Changing a nanobody against a DUF2087 domain-containing protein

The target was a DUF2087 domain-containing protein from Actinomycetota, possibly a single domain of it: MTEIPVNRAKRRLVLERLAQEFEPGLRYDERTVNAVLQLFHADHATLRRYLVDEGLLTRAEGVYWRTGGRVGPPAGSYE

The starting nanobody, numbered sequentially rather than by an antibody scheme, was: QVQLVESGGGSVQAGGSLRLSCAASGNLSSSDLLGWFRQAPGKEREGVAALKSLLDFTYYADSVKGRFTVSLDNAKNTVYLQMNSLKPEDTALYYCAARVGPGLGGLTRPSSYKYWGQGTQVTVSA

Co-folded model of the target and the binder:
């Protein structure tokens, strides 16, 4: 994982890729979200805020779930 | 390369218990996403449980939550599925699967897992 892009369009592409780490229909606590995001970048808190601000995740009372991003055929690659 | 071999399946009366084992020929690590899937005749393969030890993460399908427990024994390179309070609807061919790589993406989708065992049959009679 590279630095968080400053350009919003490039950043959105990175965020959409990261959103694929969270399965629609499942709920994740903040600890798990942080742990997953830390695998990709040290500043997981900034990534988490962007994911919420862009509507890719939604949160309530420390619980997160997927609300945006692609739900198409499972190419499923993380390479 | 990882080869996975399941064992421990069999026939049991409702209310009984079974422990499935999945022995890996390659090294499983705390960073791998390890899953159990099942397929009953005429139905699609469905995710039952998953584990990623590095993240202290486990997942269970609602139909098995509280009854099944997934675990990994690194020393034995073996994944387990402890199945308690078994019901006839748990009857299925059970598969162990592994996905190498970071994160949890696709944890409930069979197409996201690269390595598969051949399956072990579990039959639960009323």

All structures and binding effects here were predicted rather than measured, so experiments might show something different.

In trial 1, the complex carrying L55D was predicted to be far less stable than the starting one. In CDR2, L55 had rested against the target's helical A35 and L39, with a backbone hydrogen bond to target R31. The aspartate variant could not be placed reliably, plausibly because a charge is costly to bury against nonpolar side chains.

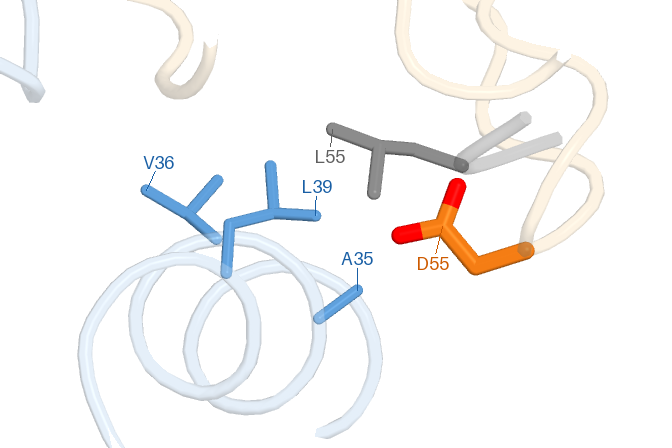
L55D beside target A35, V36 and L39, with the old side chain gray, the new one orange and target residues blue. Here and below, any dashes link polar atoms that lie close in one sampled model; some don't hold up in repeat predictions, and the text doesn't count them.

Following L55E in trial 2, the binder was expected to hold the target far less tightly. Glutamate reaches one carbon further than aspartate, but it too left the binding mode uncertain. Extra length apparently could not make an acid suit the patch around target A35 and L39, and L55 stayed.

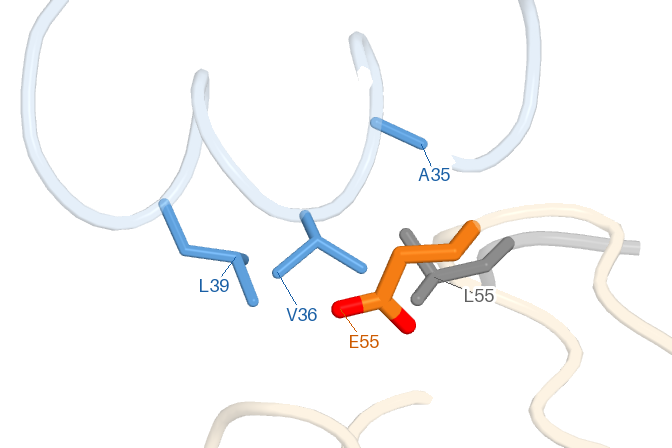
L55E with target A35, V36 and L39.

Trial 3 tested D56I, and the computed verdict was that it made little difference. Both residues at this CDR2 position hydrogen bonded to target R31 through the backbone, which probably explained why such unlike side chains were interchangeable. The change was not kept.

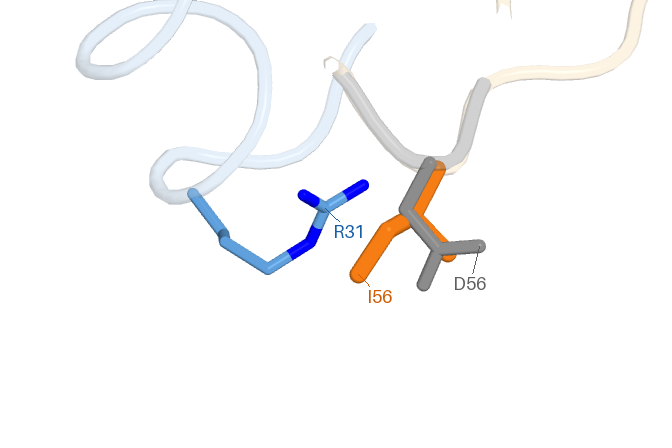
D56I next to target R31.

Applied to the starting design in trial 4, G105R favored predicted binding. The CDR3 glycine had offered only a backbone hydrogen bond to target E21. Arginine kept that bond and laid its side chain against target Q20 and E21, so added surface and a positive charge near an acid may both have helped. This became the working design.

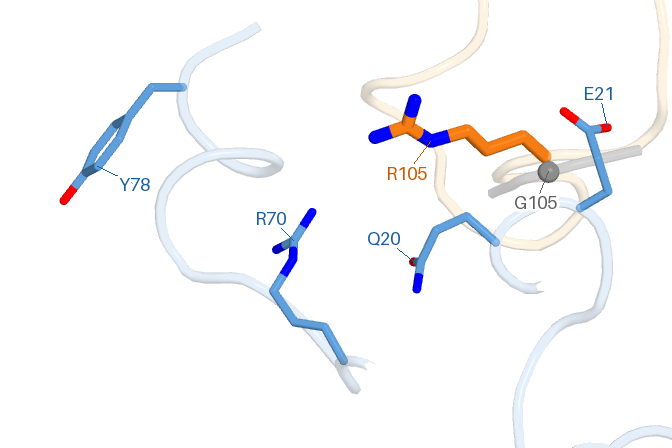
G105R among target Q20, E21, R70 and Y78.

With G103S/L107G in trial 5, the modelled complex appeared far less stable than the working design's and had no dependable arrangement. In CDR3, G103 had only grazed target E21 and L39, while L107 had covered target L26 and made a backbone hydrogen bond to target E23. Losing the leucine's nonpolar surface or the glycine's freedom could each have been responsible.

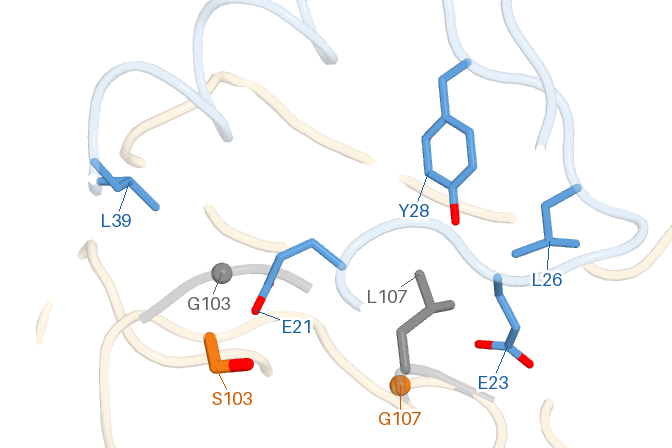
G103S/L107G laid onto the earlier design's pose, with target E21, E23, L26 and L39.

After L104F in trial 6, the binder was predicted to bind much less tightly. L104 in CDR3 had sat against target V36 while its backbone bonded to target E21. With phenylalanine, no convincing placement emerged. Since both side chains are hydrophobic, the loss suggested that size and shape mattered here, with a branched leucine fitting better than a rigid ring.

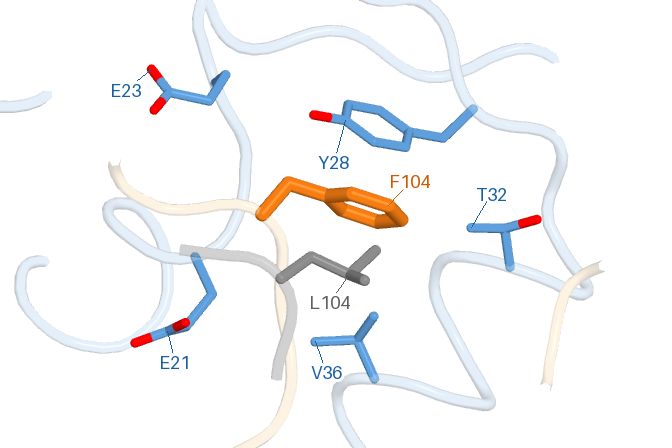
L104F with target E21, Y28, T32 and V36.

For R105L in trial 7, the predicted effect was detrimental. Leucine preserved the contacts with target Q20 and E21, including the backbone hydrogen bond, and even reached target Y78. That extra contact did not make up for the arginine, perhaps because a positive, polar side chain better suited a glutamine and a glutamate. R105 stayed.

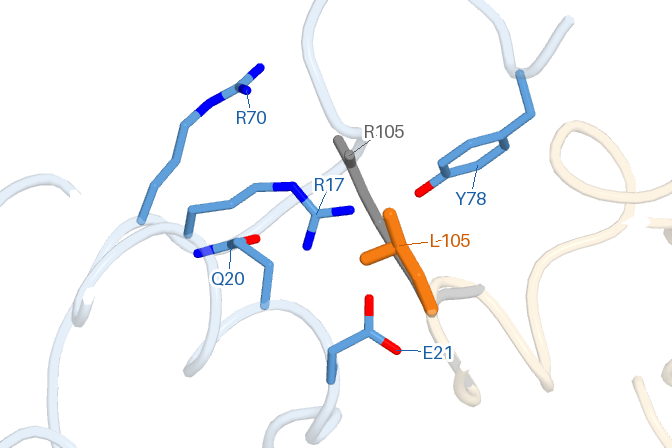
R105L among target R17, Q20, E21 and Y78.

Introduced together in trial 8, F57D/L104N/R105K/L107R strongly disfavored modelled binding, leaving no trustworthy pose. Polar or charged groups replaced three hydrophobic contacts: CDR2's F57 by target T32, L104 on target V36 and L107 on target L26. That seemed a likelier cause than the charge-preserving lysine at 105, although the effects could not be separated.

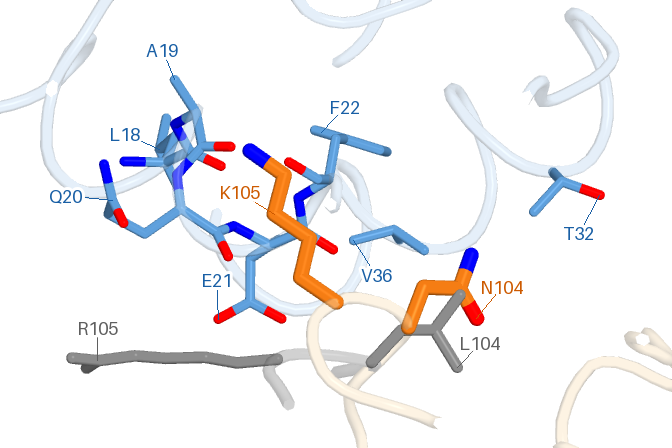
R105K and L104N laid onto the earlier design's pose, with target Q20, E21, T32 and V36.

Carrying L55G in trial 9, the complex was computed to be far less stable, and the binder's position was unresolved. Glycine added no charge but removed the side chain that had covered target A35 and L39. Taken with the two acidic variants, this suggested that the leucine's nonpolar contact was itself needed.

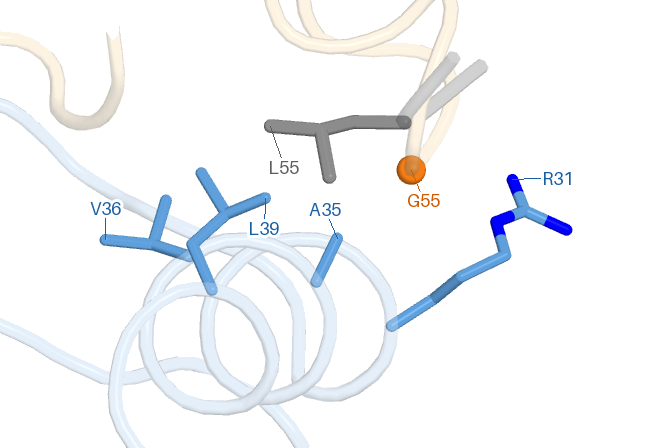
L55G with target R31, A35, V36 and L39.

Following R99K/P102R in trial 10, both in CDR3, the binder was expected to bind more tightly. In the working design, P102 had only brushed target E21 and L39, whereas R102 hydrogen bonded to the backbone of target L39 and lay against target F40. R99 had lacked a consistent contact, and K99 just reached target E79. Binder R105 also gained a salt bridge with target E21. The long arginine at 102 offered a plausible explanation, but neither change was tested alone, and both entered the working design.

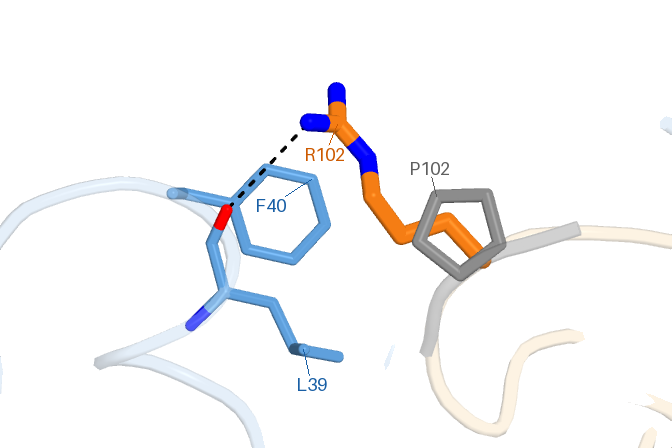
P102R beside target L39 and F40.

Trial 11 combined R102L/G103R/R105T/T108W, and the computed verdict was strongly detrimental. The changes removed the arginine that bonded to target L39, the arginine paired with target E21 and the threonine hydroxyl that bonded to target E23. They also put a bulky residue in place of G103. No reliable complex emerged to distinguish lost polar contacts from crowding.

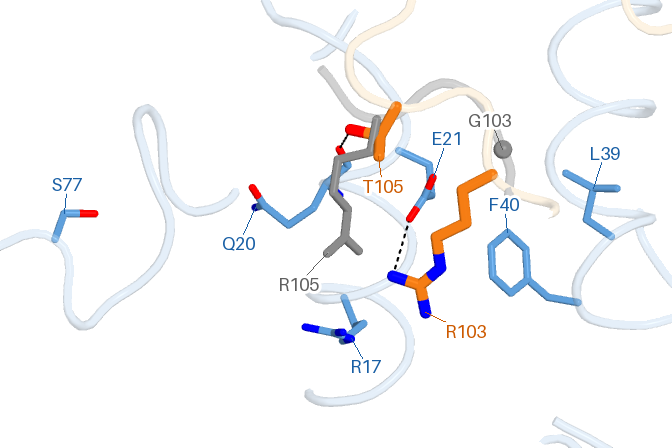
R105T and G103R with target R17, Q20, E21, L39 and F40.

Applied to the working design in trial 12, R105P disfavored predicted binding. Arginine had touched target Q20, bonded to the backbone of target R17, and held target E21 by both a salt bridge and a backbone hydrogen bond. Proline merely rested against that glutamate. It has neither a charge nor a backbone NH, which probably accounted for the loss.

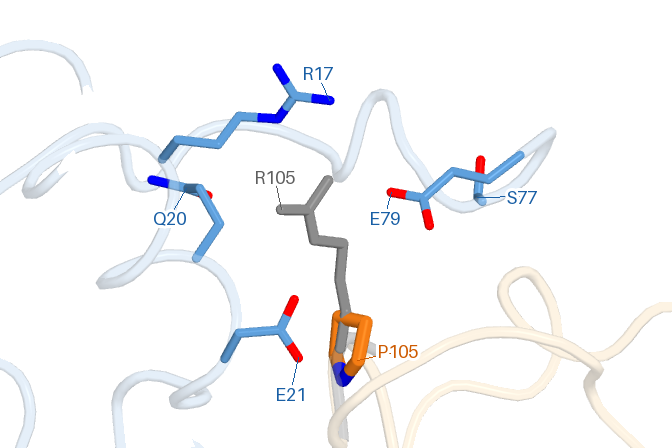
R105P near target R17, Q20 and E21.

With D32Y/F57Y/G101P/S111E in trial 13, the modelled complex appeared more stable. Y57 lay against target T32 just as F57 had, while binder positions 32 in CDR1 and 101 and 111 in CDR3 made no lasting contact before or after. Elsewhere, binder L55 gained a contact with target V36. The contacts explained little, though proline might have stiffened CDR3 in a useful shape. All four changes were carried forward.

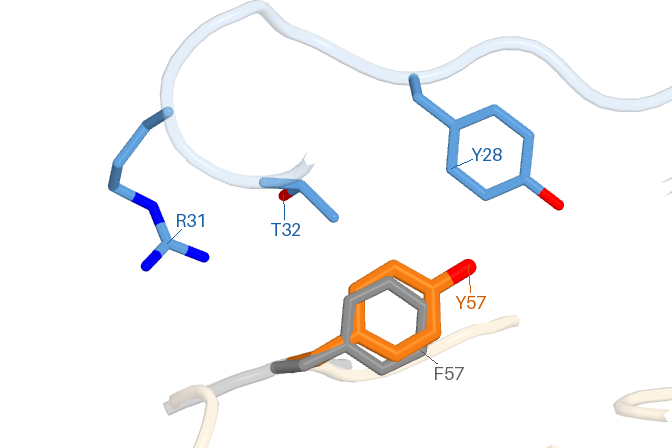
F57Y with target Y28, R31 and T32.

After L28I/S29D in trial 14, the binder was predicted to bind about as tightly as the working design. Neither CDR1 position engaged the target consistently with either side chain. Binder S112 picked up a contact with target Y78 to no evident benefit, and the pair was not kept.

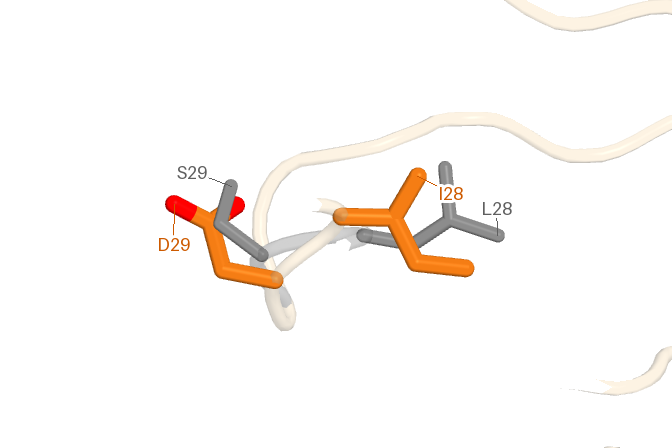
L28I/S29D, with no target residue close enough to be drawn.

Trial 15 tested L104K/R105G, and the predicted effect was severely detrimental, with no clear binding mode. Lysine put a charge where leucine had met the nonpolar target V36. Glycine removed the side chain lying against target Q20, reversing the change from trial 4. Both could have contributed.

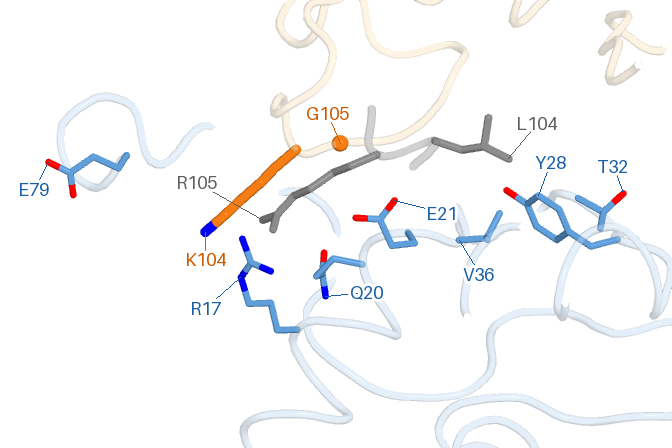
L104K/R105G laid onto the earlier design's pose, with target Q20, E21, T32 and V36.

Made together in trial 16, G103N/L104K strongly disfavored computed binding. The binder again could not be placed with confidence, this time with R105 intact, which cast more suspicion on a lysine facing target V36. However, asparagine also added bulk where G103 had skimmed target E21, L39 and F40, so the lysine was not isolated.

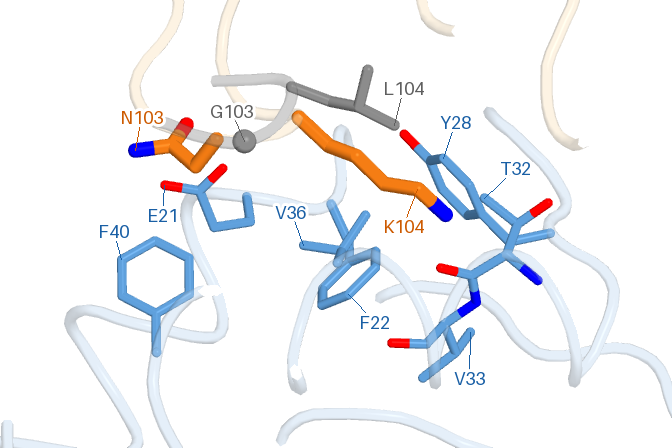
G103N/L104K laid onto the earlier design's pose, with target E21, Y28, V36 and F40.

Carrying R102D/R105S in trial 17, the complex was predicted to be far less stable. D102 hardly reached target L39, losing the arginine's hydrogen bond to that backbone and its contact with target F40. S105 touched target E21 and kept the backbone bond to it, but no longer met target Q20. The short side chains apparently could not span the same gaps, and the more negative loop may have been a poor match for the target's E21.

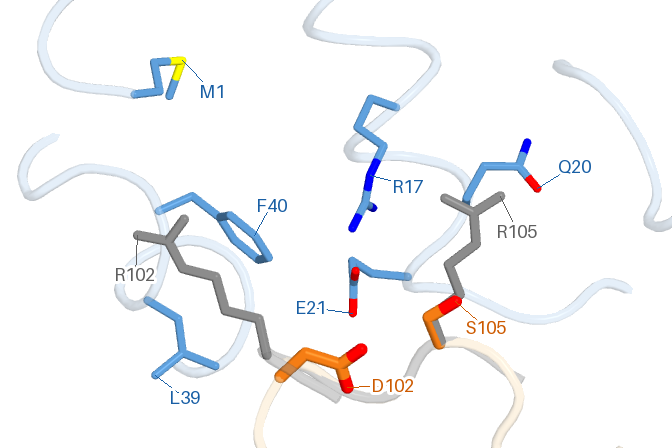
R102D/R105S with target Q20, E21, L39 and F40.

Following L55F/R102F/L104F/R109H in trial 18, the binder was expected to bind much more weakly. The rings did find partners: F55 on target A35, V36 and L39, F102 on target E21, V36, L39 and F40, and F104 on target Y28, T32 and V36. In CDR3, H109 bonded to target E23 where R109 had touched target G72. But binder positions 55 and 56 lost their backbone bonds to target R31, 102 its bond to target L39, and R105 its backbone bond to target E21, while Y57 left target T32. The added bulk probably shifted both loops, and new hydrogen bonds to target E23, R27 and E79 did not compensate.

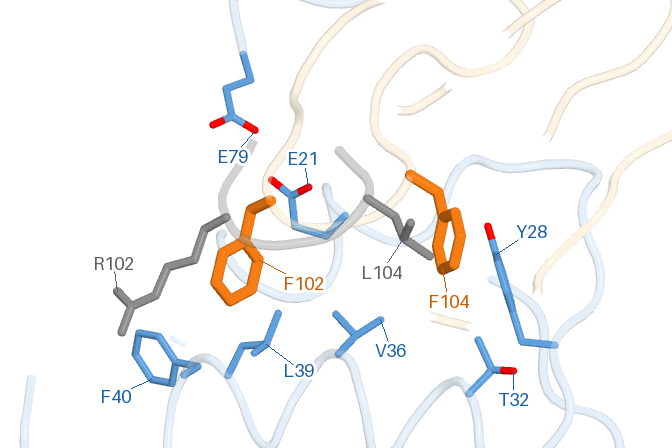
R102F and L104F among target E21, Y28, T32, V36, L39 and F40.

For Y57L/Y59Q/G103D/L104Q in trial 19, the computed verdict was strongly detrimental. CDR2 lost the aromatic rings that had rested on target T32 and L26, while CDR3 gained an acid near target E21 and a polar amide facing target V36. Without a credible pose, lost packing and charge repulsion remained only possible explanations.

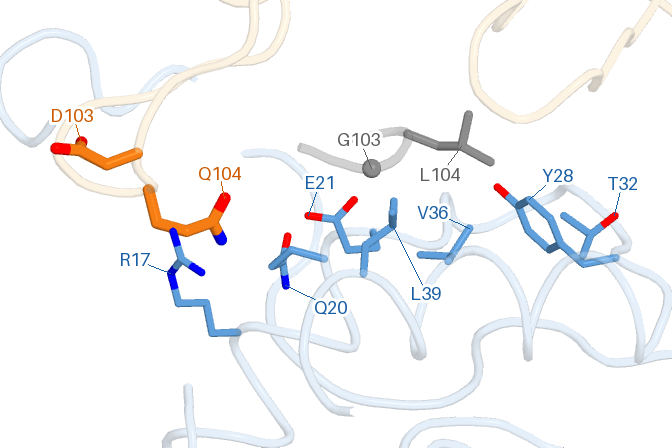
L104Q and G103D laid onto the earlier design's pose, with target E21, T32, V36 and L39.

The best design overall came from trial 13 and carried D32Y/F57Y/R99K/G101P/P102R/G105R/S111E. It had a confidently modelled interface and was predicted to bind far better than the start. Its sequence was: QVQLVESGGGSVQAGGSLRLSCAASGNLSSSYLLGWFRQAPGKEREGVAALKSLLDYTYYADSVKGRFTVSLDNAKNTVYLQMNSLKPEDTALYYCAAKVPRGLRGLTRPESYKYWGQGTQVTVSA

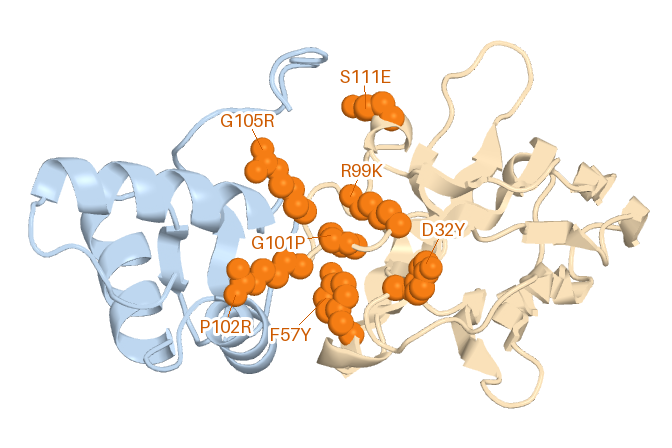
The whole final complex, with the target pale blue, the binder pale orange and side chains that differ from the start as orange spheres.

Overall, the predictions favored a binder that covered the target's helical A35, V36 and L39 with leucines at 55 and 104. Around these, they favored long, positive side chains: R105 against target Q20 and E21, and R102, which was never isolated, against target L39 and F40. The salt bridge from R105 did not persist in the final model, where that arginine lay near the like-charged target R17, so its benefit could not be assigned to that ion pair alone. The best design also kept aromatics at 57 and 59 on target T32 and L26, a glycine at 103, and L107 and T108 on the target loop bearing E23 and L26, although these positions were only changed in groups.

The predictions disfavored an acid or glycine at binder position 55, phenylalanine at 104, and leucine or proline at 105, as well as every combination that made 104 polar or gave 103 a side chain. They favored keeping the binder's backbone hydrogen bonds to target E21, E23 and R31, and extra hydrophobic contact did not by itself make a better design.